# A nanobody against a clostridial calycin

The target was calycin, from Clostridia.

Target sequence: MEVKINIQTIQYNEYGERNVIKVKATGTLYEKKDNTYVLYKEKEDGKETTTSIKIESNKVTIKRFGEINSTMIFKTNQTINSNYATPQGMFVVETKTTKLNIENKEDIIIDIDYDIQIMDMFRGRNIIKINIYNYSV

Starting nanobody, numbered sequentially: QVQLVESGGGLVQPGGSLRLSCAASGFTFDSHDMNWYRQVPGQGLEWVTSISTSGGSKYADSVKGRFTVSRDNPKSTVSLQMNSLKPEDTGVYYCMALLTFFFVRFHWGQGTQVTVSS

Modelled complex:
Amino acid sequence: MEVKINIQTIQYNEYGERNVIKVKATGTLYEKKDNTYVLYKEKEDGKETTTSIKIESNKVTIKRFGEINSTMIFKTNQTINSNYATPQGMFVVETKTTKLNIENKEDIIIDIDYDIQIMDMFRGRNIIKINIYNYSV
Amino acid sequence: QVQLVESGGGLVQPGGSLRLSCAASGFTFDSHDMNWYRQVPGQGLEWVTSISTSGGSKYADSVKGRFTVSRDNPKSTVSLQMNSLKPEDTGVYYCMALLTFFFVRFHWGQGTQVTVSS
């Protein structure tokens, strides 16, 4: 089923500076084994990235496939360490989900609040709202 | 196209100074934290310093008091002033822009060689 995806991220760094980033995409929603999947593609700097959002009752998994592959897992009060392989080496990304809300009604609305730390270089908090809807008619 | 181009590397004697510069293009520079990393021969990457959008900075213990990072947002540049250089500061210095919301993205420069030798 074709869907529209709106993602807003509000980020606060360790100095209290606020950034807002918005993404709009069109993708495919399907259900498999009682889980909802949303798949969309985007191009950035001429390179294609595919994003998969897996929605469970109390957990969201976001996988990205492209120049750098990544997995982000969000489950309330769970700390996850992820390794990012780059040509310059391995980078450890630590995330701790402090709040996860999933509403699956006419629209799918996902609210995620999490802390992120990337090695010694970055420390911050992200507040994400994902809105997935179908208004094709 | 995202580009980060480092410059200002070279050969310097112990106790000397160098100033590195990184010119950025193809992305919203003002919204990105900027980083300096160095690659020591035969070893992995070492984080050197980070500077936030407002100029807040952090330094590795090995460079505190000797190195100063700065940014010029109108010119989309980040600079690294390196004083009191030591042989252990030898390496390839990389500028890196980091995007950190729900997906993580690294943009790396090509690097500039710094050699500290008598």

All structures and effects on binding described here came from computational prediction, not from experiment.

## The CDR2 edge and the CDR3 loop

The first round changed the binder's serine 52 to alanine. This CDR2 serine lay against the target's Tyr15 and hydrogen-bonded to its Glu17. Predicted binding was essentially unchanged, and the starting design remained the current lead. Alanine kept the tyrosine contact without the hydrogen bond, suggesting that the hydroxyl was dispensable.

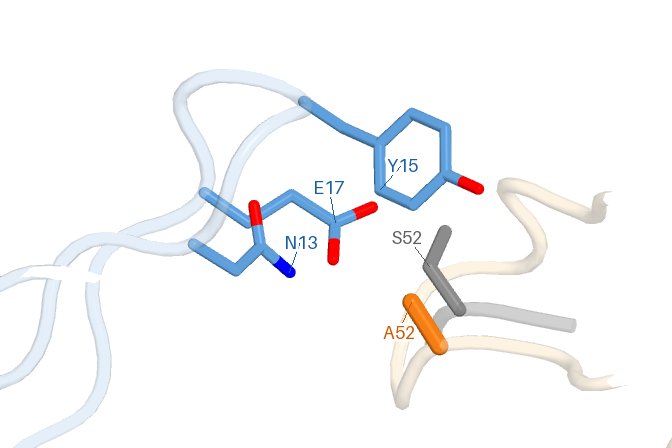
Serine 52 (gray) to alanine (orange), with target Asn13, Tyr15 and Glu17 in blue. Throughout, dashed lines are the polar contacts of just the one model drawn; only those that persist from model to model count as bonds in the text.

Next came serine 52 to arginine, at the same site beside target Tyr15 and Glu17. This was predicted to diminish binding sharply. Arginine touched both residues, but the binder's Tyr37, Trp47 and Ser54 lost contacts, as though its bulk had shifted the nanobody.

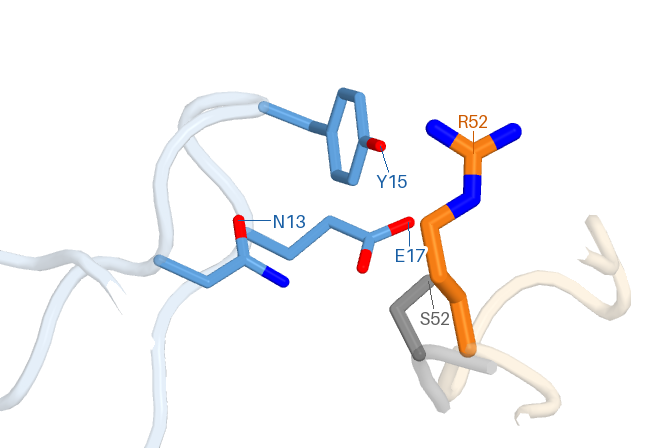
Serine 52 to arginine, with target Asn13, Tyr15 and Glu17.

Round three changed threonine 100 to tryptophan in CDR3. The threonine hydrogen-bonded to target Gln11 and Asn126 and rested against Ile118 and Phe122. Predicted binding held steady, and the substitution was not kept. The indole spread over more of the target, including Tyr12, Ile116 and Arg125, but lost bonding to Gln11 and lost contacts elsewhere may have offset that gain.

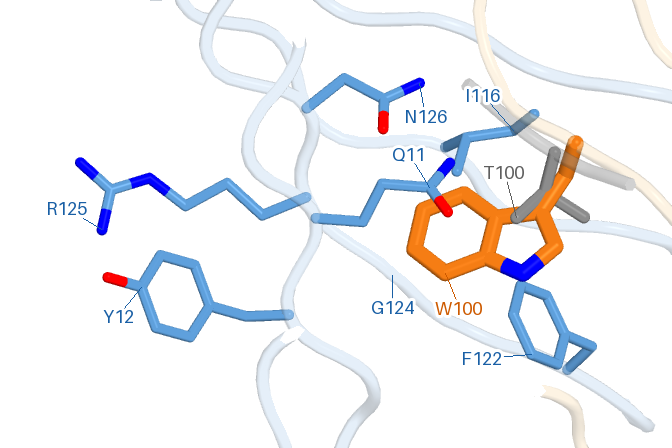
Threonine 100 to tryptophan, with target residues including Gln11, Ile116 and Phe122.

Back in CDR2, serine 54 to glycine altered a residue that held target Glu17 through both backbone and side chain. Predicted binding improved, making this the current lead. Glycine kept the backbone hydrogen bond, and the binder's N-terminus gained bonds to target Asp45. Glycine may have eased the CDR2 turn, though the local contacts did not explain the gain.

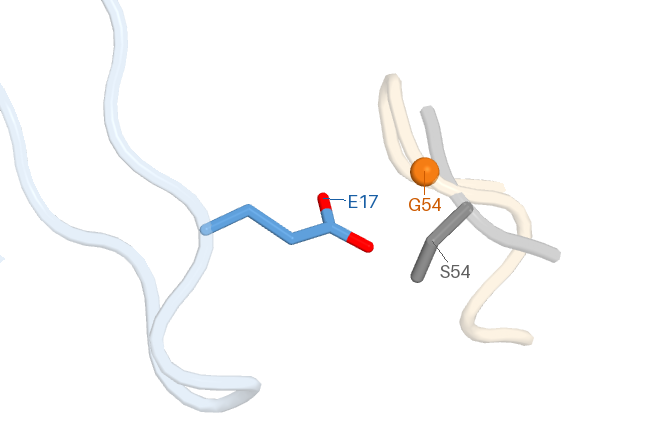
Serine 54 to glycine, with target Glu17.

## The hydrophobic patch and the polar rim

Round five changed phenylalanine 106 to methionine in CDR3, where the ring met target Tyr84, Phe91 and Met121. The substitution was predicted to boost binding and joined Gly54 in the current lead. Methionine touched only Tyr84 and Phe91, so the benefit perhaps came from a flexible chain fitting those rings more comfortably.

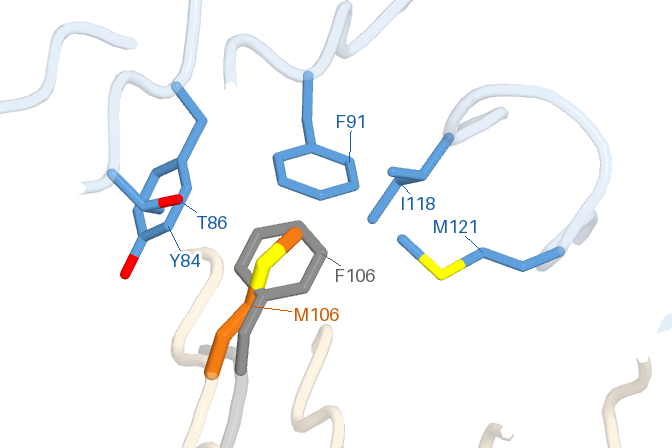
Phenylalanine 106 to methionine, with target residues including Tyr84, Phe91 and Met121.

Glycine 56 to asparagine added a side chain where CDR2 only grazed target Tyr15 and Glu17. Predicted binding stayed about level, leaving the lead in place. Asparagine met Tyr15 and hydrogen-bonded to Glu17, but the binder's Asn35 and Ser50 lost packing against target Met121, possibly cancelling the benefit.

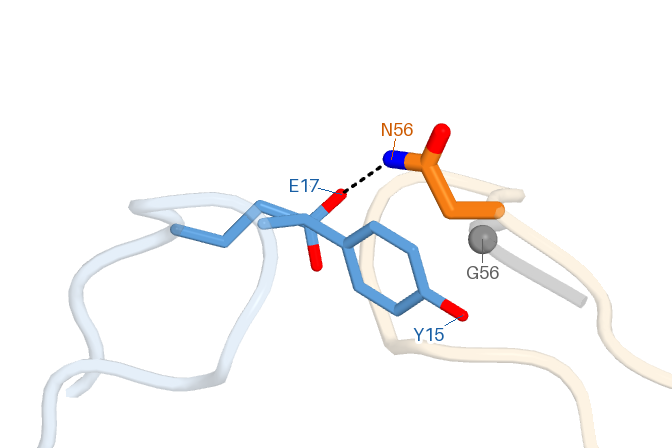
Glycine 56 to asparagine, with target Tyr15 and Glu17.

Round seven changed serine 52 to lysine, replacing the binder hydroxyl that bonded to target Glu17 beside Tyr15. Predicted binding was greatly reduced. Lysine formed a salt bridge with target Glu14, yet packing against the target's Asp120 and Met121 suffered. A complementary charge apparently could not pay for the extra length.

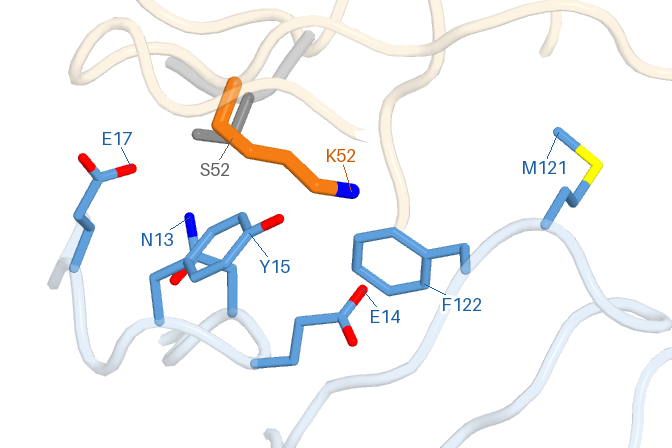
Serine 52 to lysine, with target residues including Glu14, Tyr15 and Glu17.

In CDR3, valine 104 to isoleucine enlarged a side chain nestled among target Tyr84, Val93 and Ile118. No real change in binding was predicted, and valine stayed. Isoleucine had the same neighbours, and although backbone hydrogen bonds appeared along the loop, the added carbon seemed to offer little.

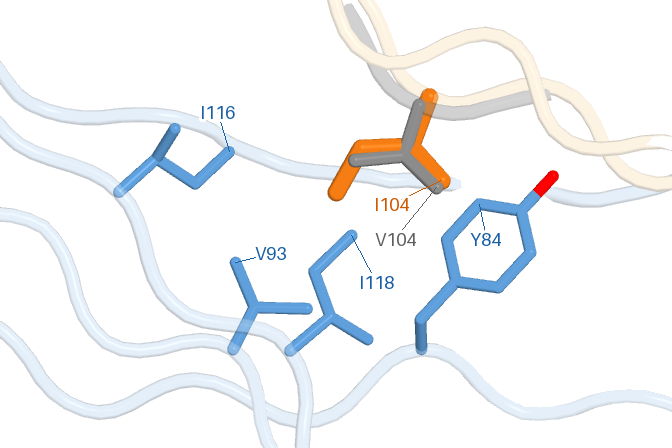
Valine 104 to isoleucine, with target Tyr84, Val93, Ile116 and Ile118.

## CDR2 between the target's Tyr15 and Met121

Serine 52 to threonine added a methyl group to the binder residue contacting target Tyr15 and Glu17. Predicted binding fell steeply. Threonine preserved both interactions, so the immediate contacts did not explain the drop. Packing against target Met121 loosened elsewhere, hinting that the branch crowded the site.

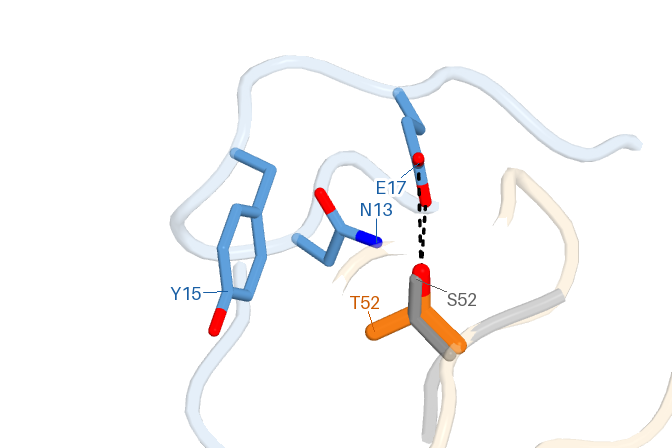
Serine 52 to threonine, with target Asn13, Tyr15 and Glu17.

Round ten changed the binder's serine 50 to alanine. The serine leaned on target Met121 and hydrogen-bonded to its backbone. Predicted binding was much the same, and the lead stood. Alanine only brushed Met121, implying that the hydrogen bond contributed little.

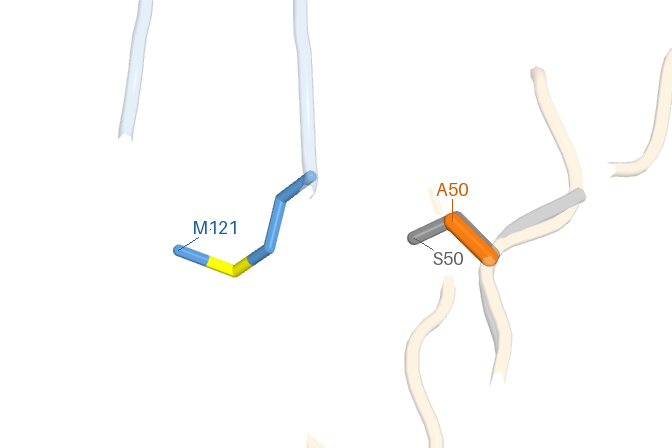
Serine 50 to alanine, with target Met121.

With serine 52 to asparagine, an amide replaced the binder hydroxyl beside target Tyr15 and Glu17. A large reduction in binding was predicted. Asparagine maintained both contacts, but the binder's Gly54 lost its backbone bond to Glu17, probably because the larger residue displaced the turn.

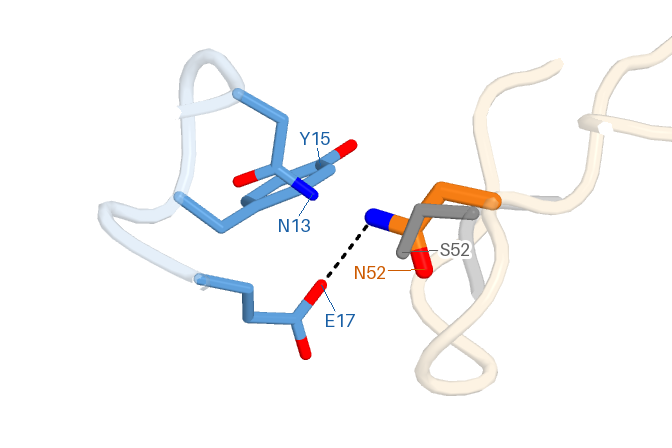
Serine 52 to asparagine, with target Asn13, Tyr15 and Glu17.

## The CDRs along the target's strands

Round twelve changed phenylalanine 101 to tyrosine in CDR3, where the ring lay across target Thr9, Gln11, Asn19 and Ile21. Predicted binding scarcely moved, and phenylalanine was retained. Tyrosine kept the Thr9 and Ile21 contacts and traded the others for a backbone bond to target Tyr114, apparently an even exchange.

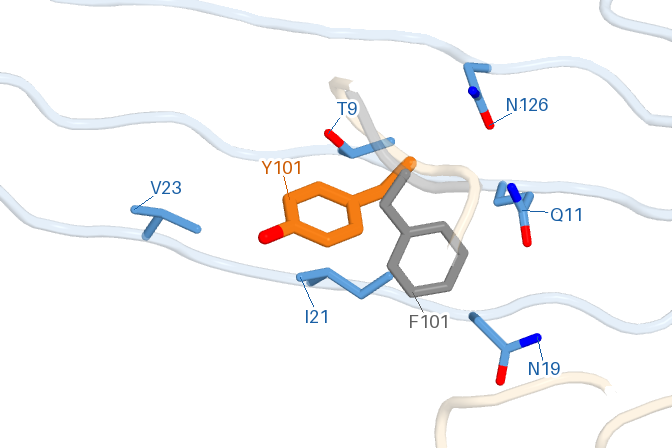
Phenylalanine 101 to tyrosine, with target residues including Thr9, Gln11, Asn19 and Ile21.

Phenylalanine 101 to leucine then removed the binder's ring from that same surface. This left predicted binding, and the lead, unchanged. Leucine reached the same target residues as phenylalanine, suggesting that nonpolar coverage sufficed without aromaticity.

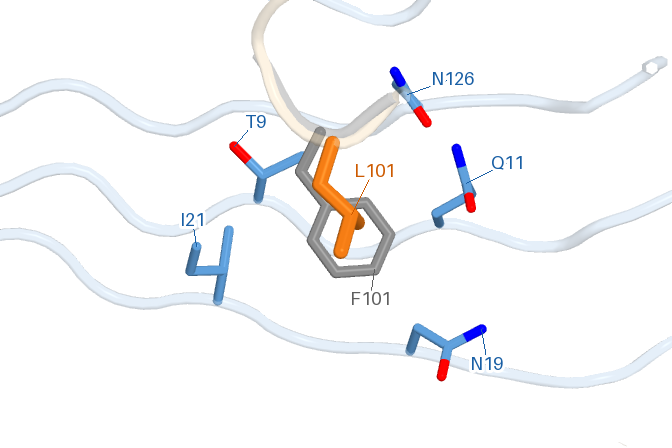
Phenylalanine 101 to leucine, with target Thr9, Gln11, Asn19, Ile21 and Asn126.

Round fourteen changed serine 50 to tryptophan, at the binder position bonded to the backbone of target Met121. It was predicted to diminish binding. The indole reached target Tyr15 and Phe122, but the binder's Trp47, Ser52 and Gly54 lost interactions with target Asp120, Tyr15 and Glu17, respectively. The ring probably wedged its neighbours away.

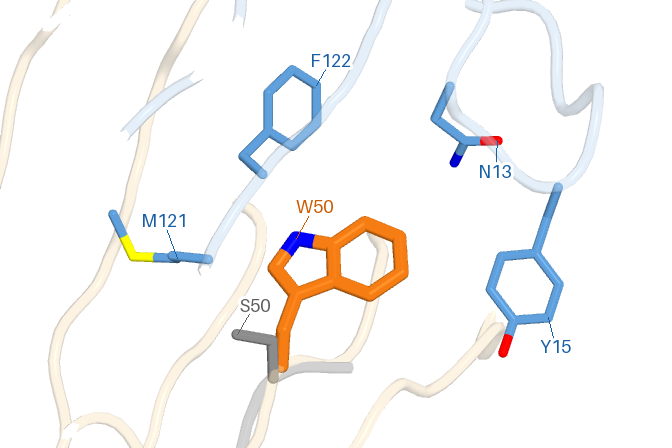
Serine 50 to tryptophan, with target Asn13, Tyr15, Met121 and Phe122.

In CDR1, serine 31 to aspartate put a charge on a residue that just skimmed target Ile21. Predicted binding was about the same, so serine stayed. Aspartate made no lasting contact, consistent with a position on the fringe of the interface.

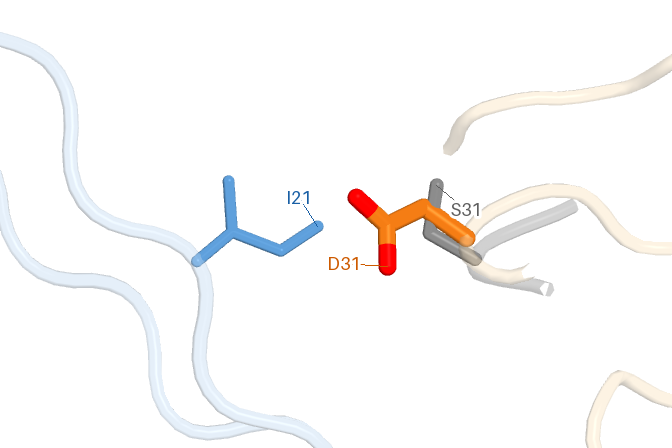
Serine 31 to aspartate, with target Ile21.

Serine 52 to methionine placed a flexible, nonpolar chain where the binder met target Tyr15 and Glu17. Predicted binding dropped heavily. Methionine touched Tyr15 but lost the Glu17 bond. Since alanine had shed that bond harmlessly, size was the likelier cause.

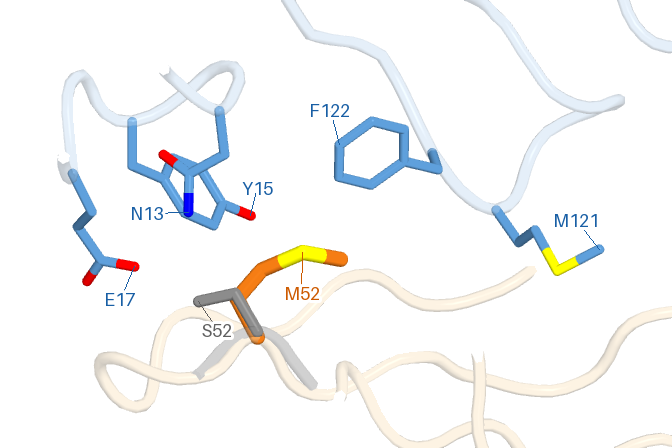
Serine 52 to methionine, with target residues including Tyr15, Glu17 and Met121.

Round seventeen changed threonine 100 to alanine, at the CDR3 residue that bonded to target Gln11 and Asn126 and touched Ile118 and Phe122. Predicted binding was improved, and this became the current lead. Alanine kept the Phe122 contact and held Gln11 and Asn126 through its backbone. The binder's Phe101 and Phe102 gained backbone bonds to target Tyr114, as did its Val104 to target Tyr84. The loop may have settled more snugly, although similar bonds had appeared in round eight without benefit.

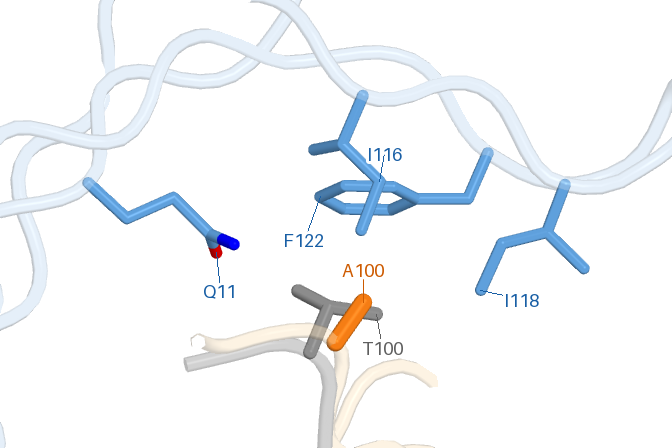
Threonine 100 to alanine, with target Gln11, Ile116, Ile118 and Phe122.

Glycine 56 to valine revisited the CDR2 position in glancing contact with target Tyr15 and Glu17. Predicted binding was reduced. Valine rested on Tyr15, but the binder's Ser57 lost its backbone bond to that residue, and its Lys58 lost packing against target Glu14. Given that asparagine was tolerated, branching near the backbone may have strained the turn.

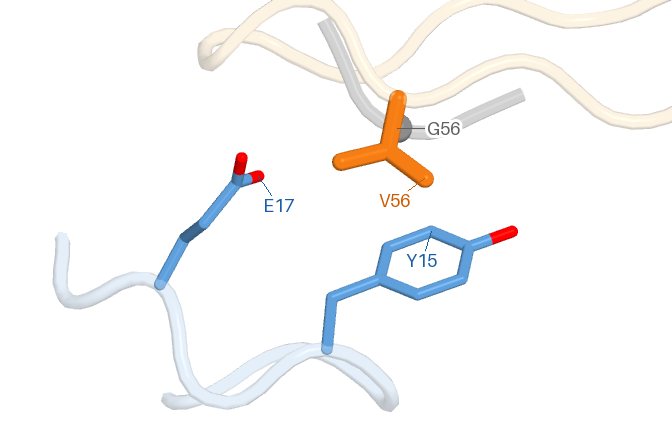
Glycine 56 to valine, with target Tyr15 and Glu17.

## The interface as a whole

The best design combined serine 54 to glycine, phenylalanine 106 to methionine and threonine 100 to alanine. Its predicted binding was greatly improved over the start, and its interface was modelled with confidence.

Final sequence: QVQLVESGGGLVQPGGSLRLSCAASGFTFDSHDMNWYRQVPGQGLEWVTSISTGGGSKYADSVKGRFTVSRDNPKSTVSLQMNSLKPEDTGVYYCMALLAFFFVRMHWGQGTQVTVSS

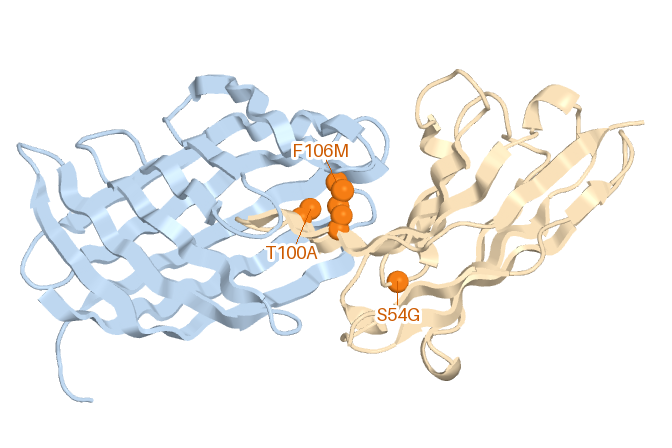
The final complex, with the target pale blue, the binder pale orange and the substituted side chains as orange spheres.

The predictions favored a hydrophobic CDR3 whose backbone hydrogen-bonded to the target's strands. The binder's Leu98, Phe102 and Val104 covered nonpolar surfaces, while its framework Tyr37, Trp47 and Trp108 gathered around target Phe91 and Met121. Its Lys58 and Arg105 formed salt bridges with target Glu14 and Glu44, though neither was varied. Of the residues tried in the binder, alanine suited position 100 best and methionine suited 106, while 101 accepted an aromatic ring or leucine, and 104 valine or isoleucine.

In CDR2, facing target Tyr15, Glu17 and Met121, the predictions favored small residues: serine or alanine at 50 and 52, glycine at 54, and glycine or asparagine at 56. They disfavored tryptophan at 50, valine at 56 and, most strongly, every residue larger than serine tried at 52, whatever its charge or polarity.